Mutating a minibinder against a Hymenobacter acyl-CoA thioesterase

The starting design is an 88-residue minibinder that lays its sixth strand along a strand of its target, a Hymenobacter acyl-CoA thioesterase, with its helix resting alongside. Every structure and effect described here is a prediction, and none rests on measured binding.

Target: MSESASASFRFARLLTVVEADIDELNHVNNVQYVRFVQDTAAAHWQAAFPAGEREQYIWVVLEHRVRYHKPAFLGEELRCTTWIGEVRGAQSQRFVRIERAADGVLLCEAETQWVLLDPSTQRPKRVTPEVEQRLRVAKW

Starting design: MERRILRYGDFEFTAYRDERGRLRVVVEVDPSMKVYFLVDGDLLSYRFTTPDGIVIEVEIPRSFSSEEELLEYLYGIARHLRKVYFEQ

Predicted starting complex, target first:
């Protein structure tokens, strides 16, 4: 039953839209949302594991599935919330929602399939229950 | 002044009630990082800024049956964040 509560831990990164994020149509470039998605995952990973422990792991992206809803504009604060979905073998499903912080409007959502590799062999490495648990709860 | 100083391990937590009566706790894990906790019913949340300037907010569905249980839990978070961002 505890696994059904896995969506209860929420990790968010805040950012402010800067000039470099803006395209010629005066809103956030769609490619920049992918950057925000990856940076949010990285921030979560870095918050969960000390640098020395992280050296045992390399995460690579197998797939991003990104859906764009509403535009974001220069100077707006965005809340990028992430959580872990299914974990199977060496793969971890990750979700990211990007919302305008001021009003909660959904701007972009993403589902990313991550594959864990062993840096010494470069082969897939099983996501252990310990790794999974750290990513699902602030039990550190 | 309605602030309480609570010591647990090598950390000093400052606890107070905000205007809505919610319990807030602040701890300095490093001279460059304070962690701001909010306990609101069955939700614990906290906010901090990483050394490279990234603002992080975390929400945990969790309630506490005593001040000691709460303080032990917050200590675990504070110790972890110090380890992750400031220890080699």
């Amino acid at each position: 039953m505890s696994e059904s509560a896995s969506a209860s831990f929420r990790f968010a990164r805040l950012l402010t839209v800067v000039e470099a994020d803006i395209d010629e149509l005066n809103h956030v470039n769609n490619v920049q949302y992918v950057r925000f998605v990856q940076d949010t995952a990285a921030a979560h990973w870095q918050a969960a594991f000390p640098a020395g422990e992280r050296e045992q792991y390399i995460w690579v992206v197998l797939e991003h599935r990104v859906r764009y809803h509403k535009p974001a504009f220069l100077g707006e604060e965005l809340r990028c919330t992430t959580w872990i979905g299914e974990v199977r073998g060496a793969q971890s499903q990750r979700f990211v929602r990007i919302e305008r912080a001021a009003d909660g409007v959904l701007l972009c959502e993403a589902e990313t399939q991550w594959v864990l590799l062993d840096p010494s062999t470069q082969r897939p490495k099983r996501v252990t229950p310990e790794v999974e648990q750290r990513l699902r709860v602030a039990k550190w | 002044m309605e602030r309480r100083i609570l010591r647990y391990g090598d950390f000093e937590f400052t606890a107070y009630r905000d205007e809505r009566g919610r319990l807030r706790v602040v701890v300095e894990v490093d001279p460059s990082m304070k962690v701001y906790f909010l306990v609101d019913g069955d939700l614990l949340s906290y906010r901090f800024t990483t050394p490279d300037g990234i603002v992080i907010e975390v929400e945990i569905p969790r309630s506490f049956s005593s001040e000691e249980e709460l303080l032990e839990y917050l200590y675990g978070i504070a110790r972890h964040l110090r380890k992750v961002y400031f220890e080699q």

The strands run antiparallel, with binder V55, E57 and E59 making backbone hydrogen bonds to target L14, A12 and R10. Binder I56, V58 and I60 cover target F9 and F11, and binder E57 forms a salt bridge with target R79. From the binder's helix, H80, K83, V84 and Y85 meet a patch formed by target A47, P50 and W140. Each mutant is built on the working design, the best so far, and compared with it.

1. I56F is predicted to impair binding severely. The binder's isoleucine lies in the pairing strand against target F11 and R13, and with phenylalanine there the mutant cannot be placed reliably on the target. The ring may be hard to accommodate in these surroundings, but there are no new contacts to test that idea against.

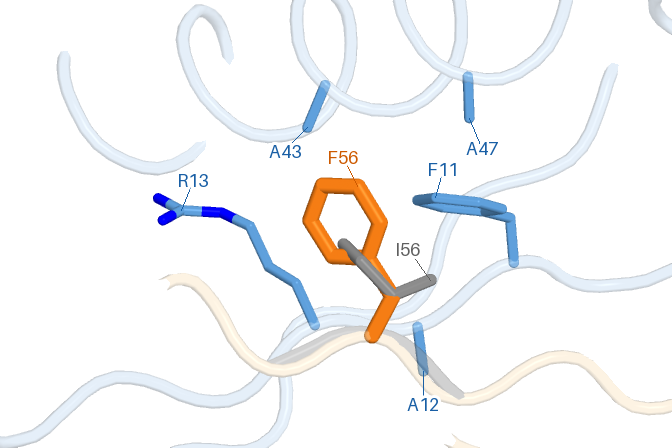
I56F near target F11, R13 and A43, with the old side chain gray, the new one orange and target residues blue. Here and below, any dashes link polar atoms that lie close in one sampled model; a bond that most other predictions lack is treated as absent in the text.

2. V55Q makes no appreciable difference in silico. Glutamine keeps both the backbone hydrogen bond and the contact that valine has with target L14, while binder H80 picks up target A48. Strand pairing is a main-chain interaction, which probably explains why a polar side chain serves as well.

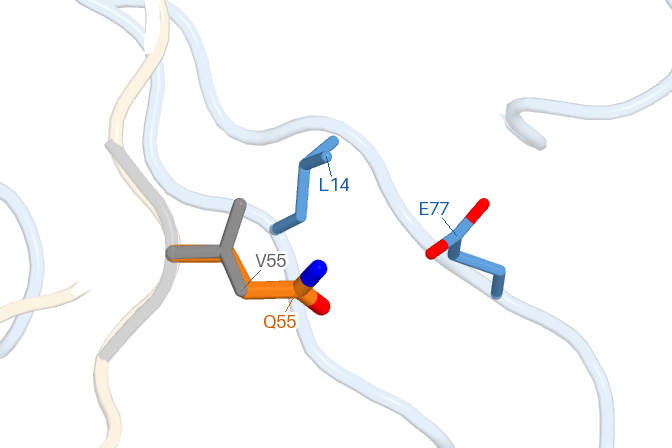
V55Q beside target L14 and E77.

3. K83E leaves predicted binding about where it was. This binder helix position still rests against target P50, although it now puts a negative charge near target E53. A long, flexible side chain may be able to lean on the proline while turning its tip toward solvent.

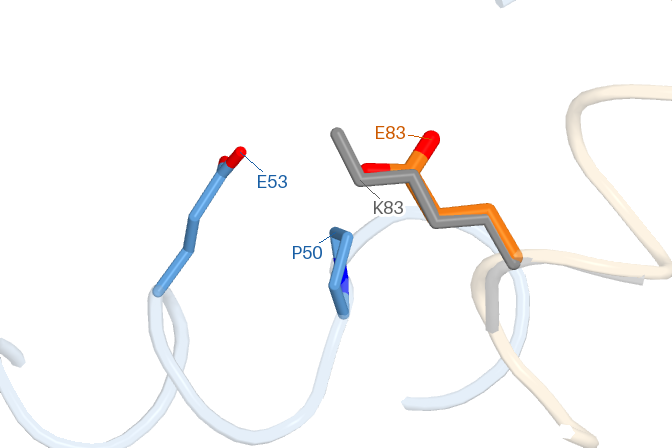
K83E with target P50 and E53.

4. A15S performs on a par with the working design in silico. The position is in the binder's second strand, and neither alanine nor serine makes lasting contact with the target, so the added hydroxyl has no partner there.

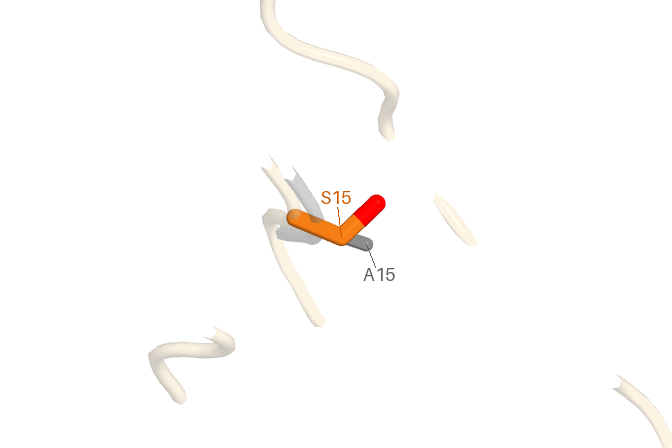
A15S, with no target residue close enough to draw.

5. H80W underperforms in silico. Like histidine, tryptophan hydrogen-bonds from the binder's helix to the backbone of target A47 and touches target W140, and binder I77 gains a contact with target K139. But the indole also reaches target P50, and binder V84 loses its contact with that proline. The larger ring seems to disturb the helix's fit.

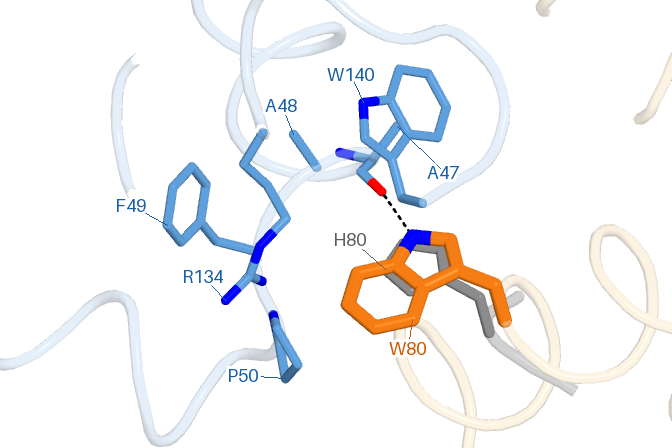
H80W among target A47, P50 and W140.

6. Y36H+Y46F+I56Y+H80R falls far short of the working design in silico, with no dependable bound arrangement. Binder Y36, in the fourth strand, has no lasting target contact, and Y46, in the fifth, only grazes target A138 and W140. The other mutations alter the side chains facing target F11 and A47, making them the likelier suspects, though none is isolated here.

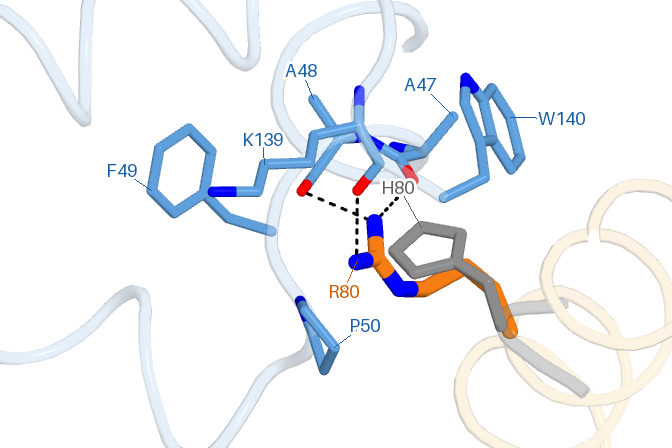
H80R with target A47, P50 and W140.

7. I56M+K83F is predicted to weaken binding greatly, and the complex is left unresolved. A flexible methionine replaces the binder's branched isoleucine against target F11 and R13, and an aromatic ring replaces its lysine beside target P50. Position 56 has already proved sensitive, but either mutation could be responsible.

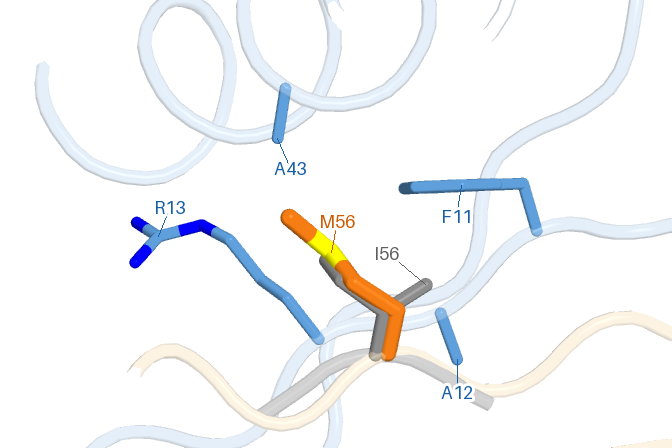
I56M near target F11, R13 and A43.

8. I54F+E57T underperforms by a wide margin in silico and finds no well-defined position on the target. Binder I54, which touches target R13, becomes bulkier. At binder position 57, threonine is short and uncharged and cannot reproduce the salt bridge to target R79. That is a plausible cause, although I54F may contribute.

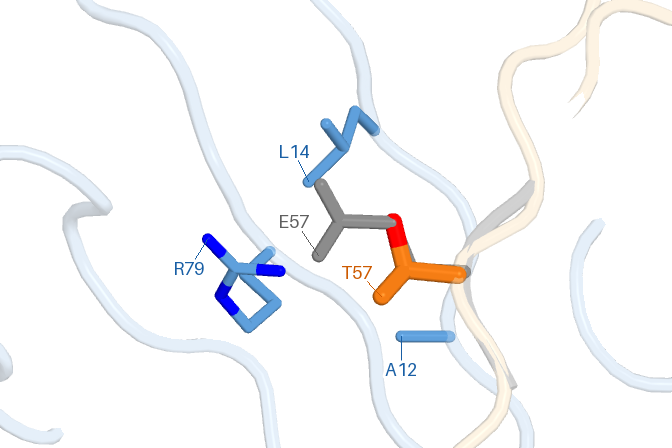
E57T laid onto the earlier design's pose, with target A12, L14 and R79.

9. K83R has essentially no effect on predicted binding. The binder's arginine stays against target P50 and adds a salt bridge to target E53, and binder H80 again touches target A48. Since neither this attraction nor the like charge of K83E changes the outcome, charge appears to matter little here.

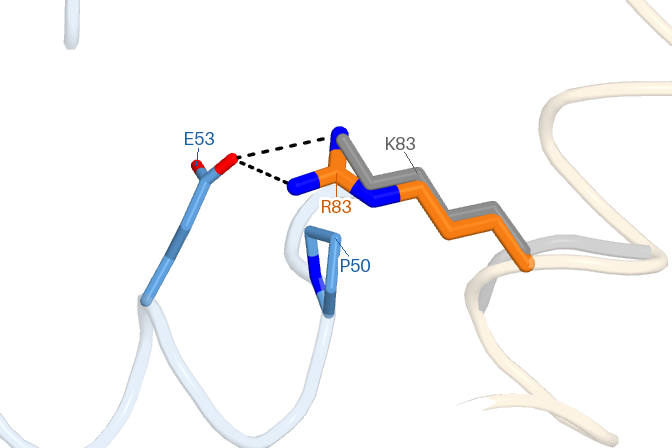
K83R with target P50 and E53.

10. E57K sharply impairs predicted binding, leaving no trustworthy model of the complex. The binder's glutamate lies across target L14 and pairs with target R79, whereas lysine would bring a positive charge up to that arginine. Both this mutant and the one containing E57T remove the carboxylate, which suggests that the salt bridge helps hold the strand in place.

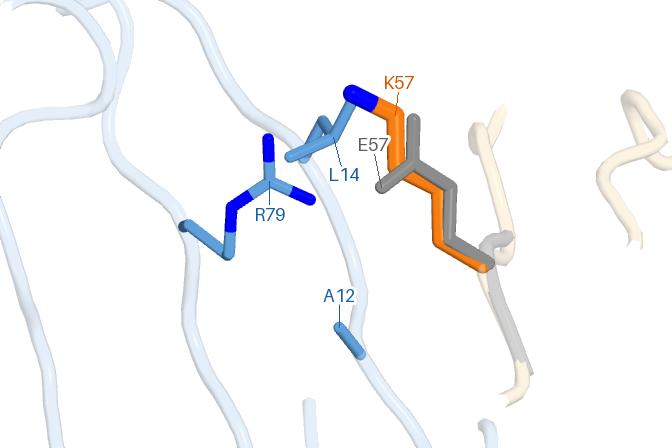
E57K laid onto the earlier design's pose, with target A12, L14 and R79.

11. E2I neither outperforms nor underperforms in silico. It trades a charge for a hydrophobic group in the binder's N-terminal loop, where neither side chain engages the target steadily.

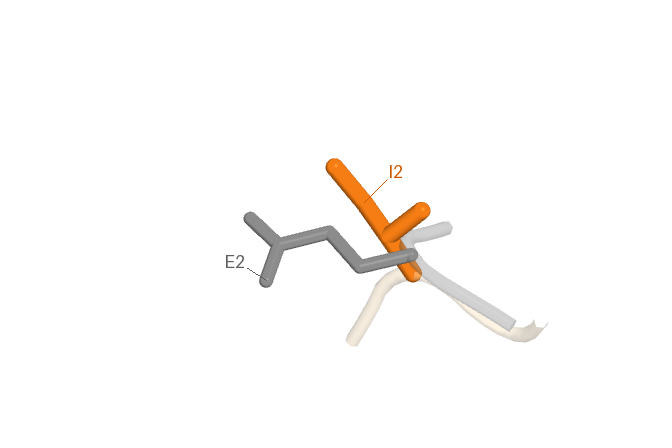
E2I, with no target residue within drawing range.

12. Y46F is predicted to improve binding, and this mutant becomes the working design. Where the binder's tyrosine only brushes target A138 and W140, phenylalanine sits properly against W140. Losing the hydroxyl probably lets the ring settle against the indole without burying a polar group. Binder H80 also gains target A48, but that contact has appeared in neutral mutants too.

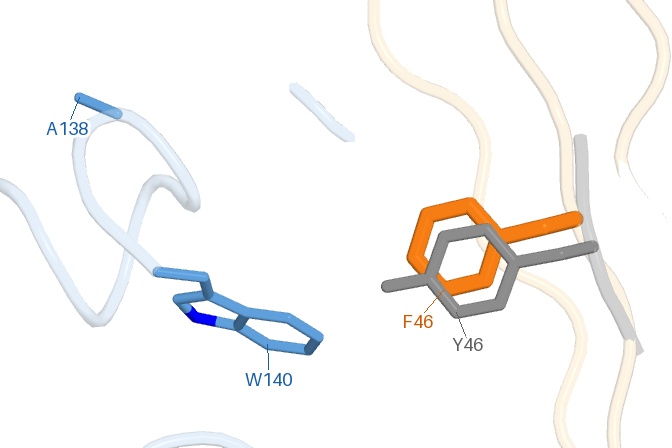
Y46F beside target A138 and W140.

13. With G76R, predicted binding is much the same, and the mutation is set aside. Glycine and arginine at this binder helix position both make only glancing contact with target W140, so the long side chain adds little to the interface.

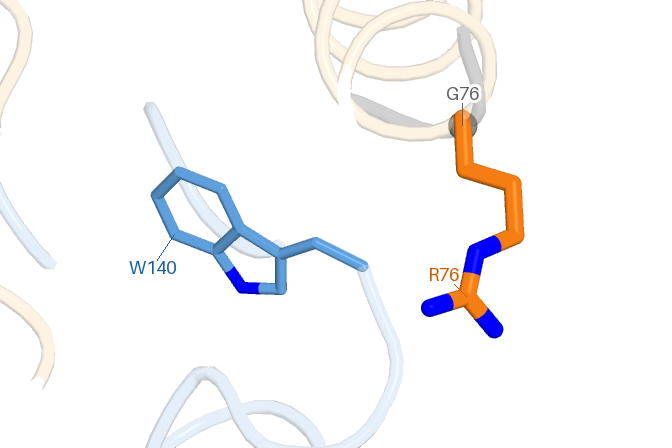
G76R near target W140.

14. V55Q+Y73M outperforms the working design in silico and replaces it. Binder Q55 preserves the backbone hydrogen bond and contact with target L14. In the binder's helix, methionine gives up tyrosine's faint contact with target V137, and binder V58 also loses target F9. These contacts do not explain the gain. V55Q was neutral earlier, which hints at Y73M or the combination, but Y73M is not tested alone.

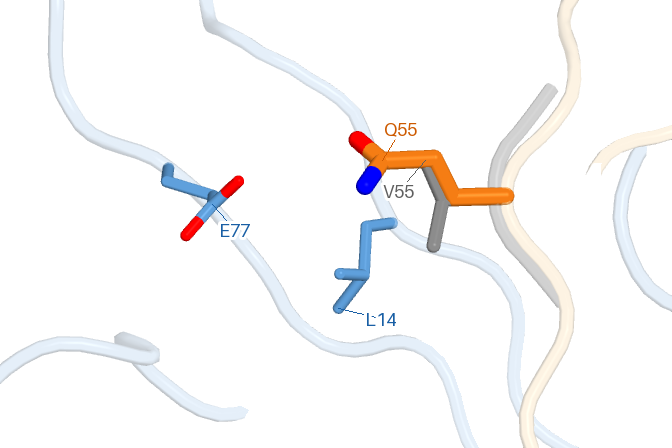
V55Q with target L14 and E77.

15. I54D+I56F+P61W+G76R is predicted to improve binding, and all four mutations are carried forward. Binder F56 keeps isoleucine's contacts with target F11 and R13 and extends to A43 in a target helix. Binder W61 still touches target S8 and adds a backbone hydrogen bond to it, plausibly because tryptophan has the amide hydrogen that proline lacks. Binder D54 drops what had become a marginal contact with target R13, and binder R76 only skims target W140.

No single mutation can take the credit. I56F alone was very damaging in the starting design, so its effect evidently depends on context, whether from these companions or from the mutations already adopted.

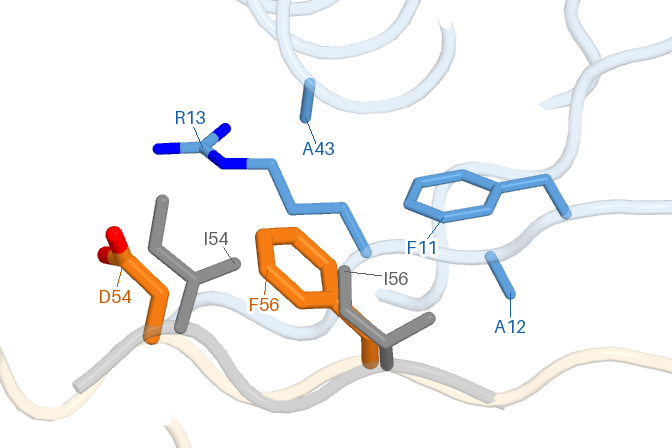
I56F and I54D near target F11, R13 and A43.

16. H80M impairs predicted binding. The binder's histidine hydrogen-bonds to the backbone of target A47 and touches target A48 and W140, while methionine loses all of this and meets target P50 instead. Tryptophan kept the hydrogen bond and still underperformed, so the site seems to favor histidine's compact shape as well as its polar ring.

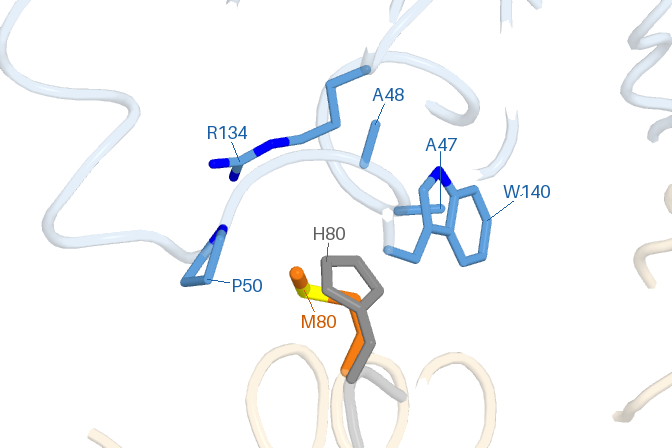
H80M among target A47, A48, P50 and W140.

17. F46Q+E59K underperforms heavily in silico, and no reliable binding mode emerges. Glutamine removes the binder's aromatic partner for target W140. Lysine reverses the charge of binder E59, which pairs with the backbone of target R10 and by now also forms a salt bridge with target R79. Either loss could be costly, and this mutant cannot separate them.

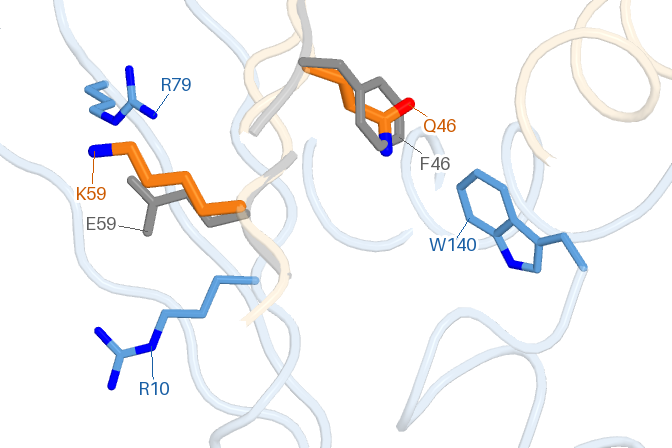
F46Q and E59K laid onto the earlier design's pose, with target R10, R79 and W140.

18. F56W+E59V+W61T+M73S brings a large drop in predicted binding, although the strands still pair. Binder V59 and T61 keep their backbone hydrogen bonds to target R10 and S8, but valine loses the salt bridge to target R79 and threonine loses the side-chain contact with S8. Binder W56 keeps phenylalanine's contacts and also reaches target A47, binder V58 gains target V137, and binder S73, like methionine, stays clear of the target. The lost salt bridge or crowding by the indole could outweigh the added contacts, but neither is isolated.

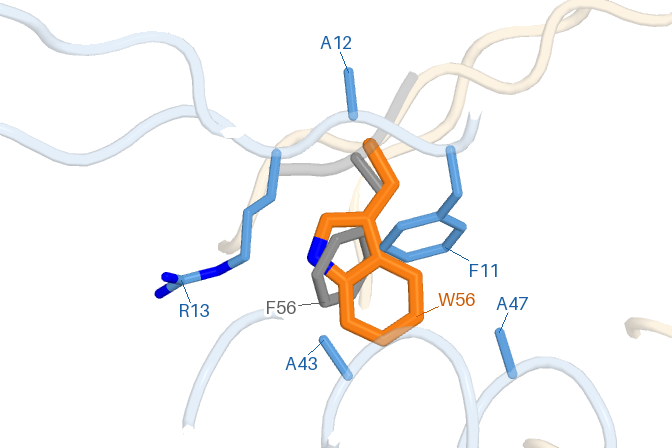
F56W among target F11, R13, A43 and A47.

The best design overall is mutant 15, which carries Y46F+I54D+V55Q+I56F+P61W+Y73M+G76R. It far outperforms the starting design in silico, and its interface is predicted with confidence.

Final design: MERRILRYGDFEFTAYRDERGRLRVVVEVDPSMKVYFLVDGDLLSFRFTTPDGDQFEVEIWRSFSSEEELLEMLYRIARHLRKVYFEQ

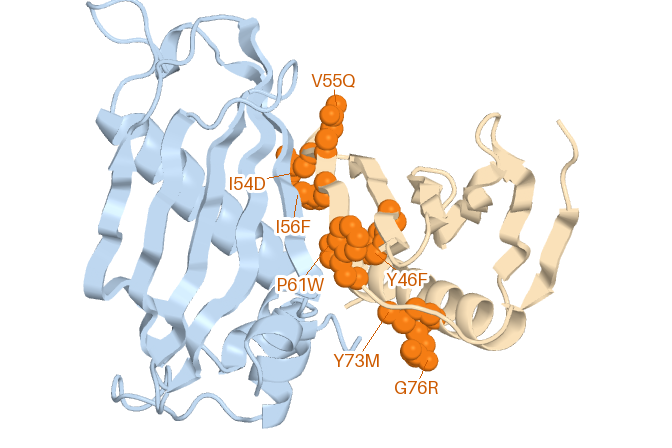
The final complex, with the target pale blue, the binder pale orange and side chains that differ from the start as orange spheres.

Against this target, the predictions favor a binder strand that pairs with target S8, R10, A12 and L14, here through binder positions 61, 59, 57 and 55. Position 55 accepts valine or glutamine, and a non-proline residue at 61 allows the pairing to extend. Glutamates at 57 and 59 complement target R79. Every mutant that removes either fares much worse, with the clearest evidence at 57. Between and beyond them, hydrophobic binder residues at 56, 58 and 60 cover target F11, A43 and A138. Phenylalanine suits 56 in the final context, but enlarging this position is otherwise risky.

Beside the strand, the predictions favor phenylalanine over tyrosine at binder 46, against target W140, and histidine at binder 80, hydrogen-bonded to the backbone of target A47. Binder L81, V84 and Y85 complete the nonpolar cover over target W140, P50 and A47, though they were not varied. Changing the charge at binder 83, or mutating positions away from the interface such as 2 and 15, offers little. The changes to avoid are a positive charge facing target R79 and tryptophan or methionine in place of binder H80.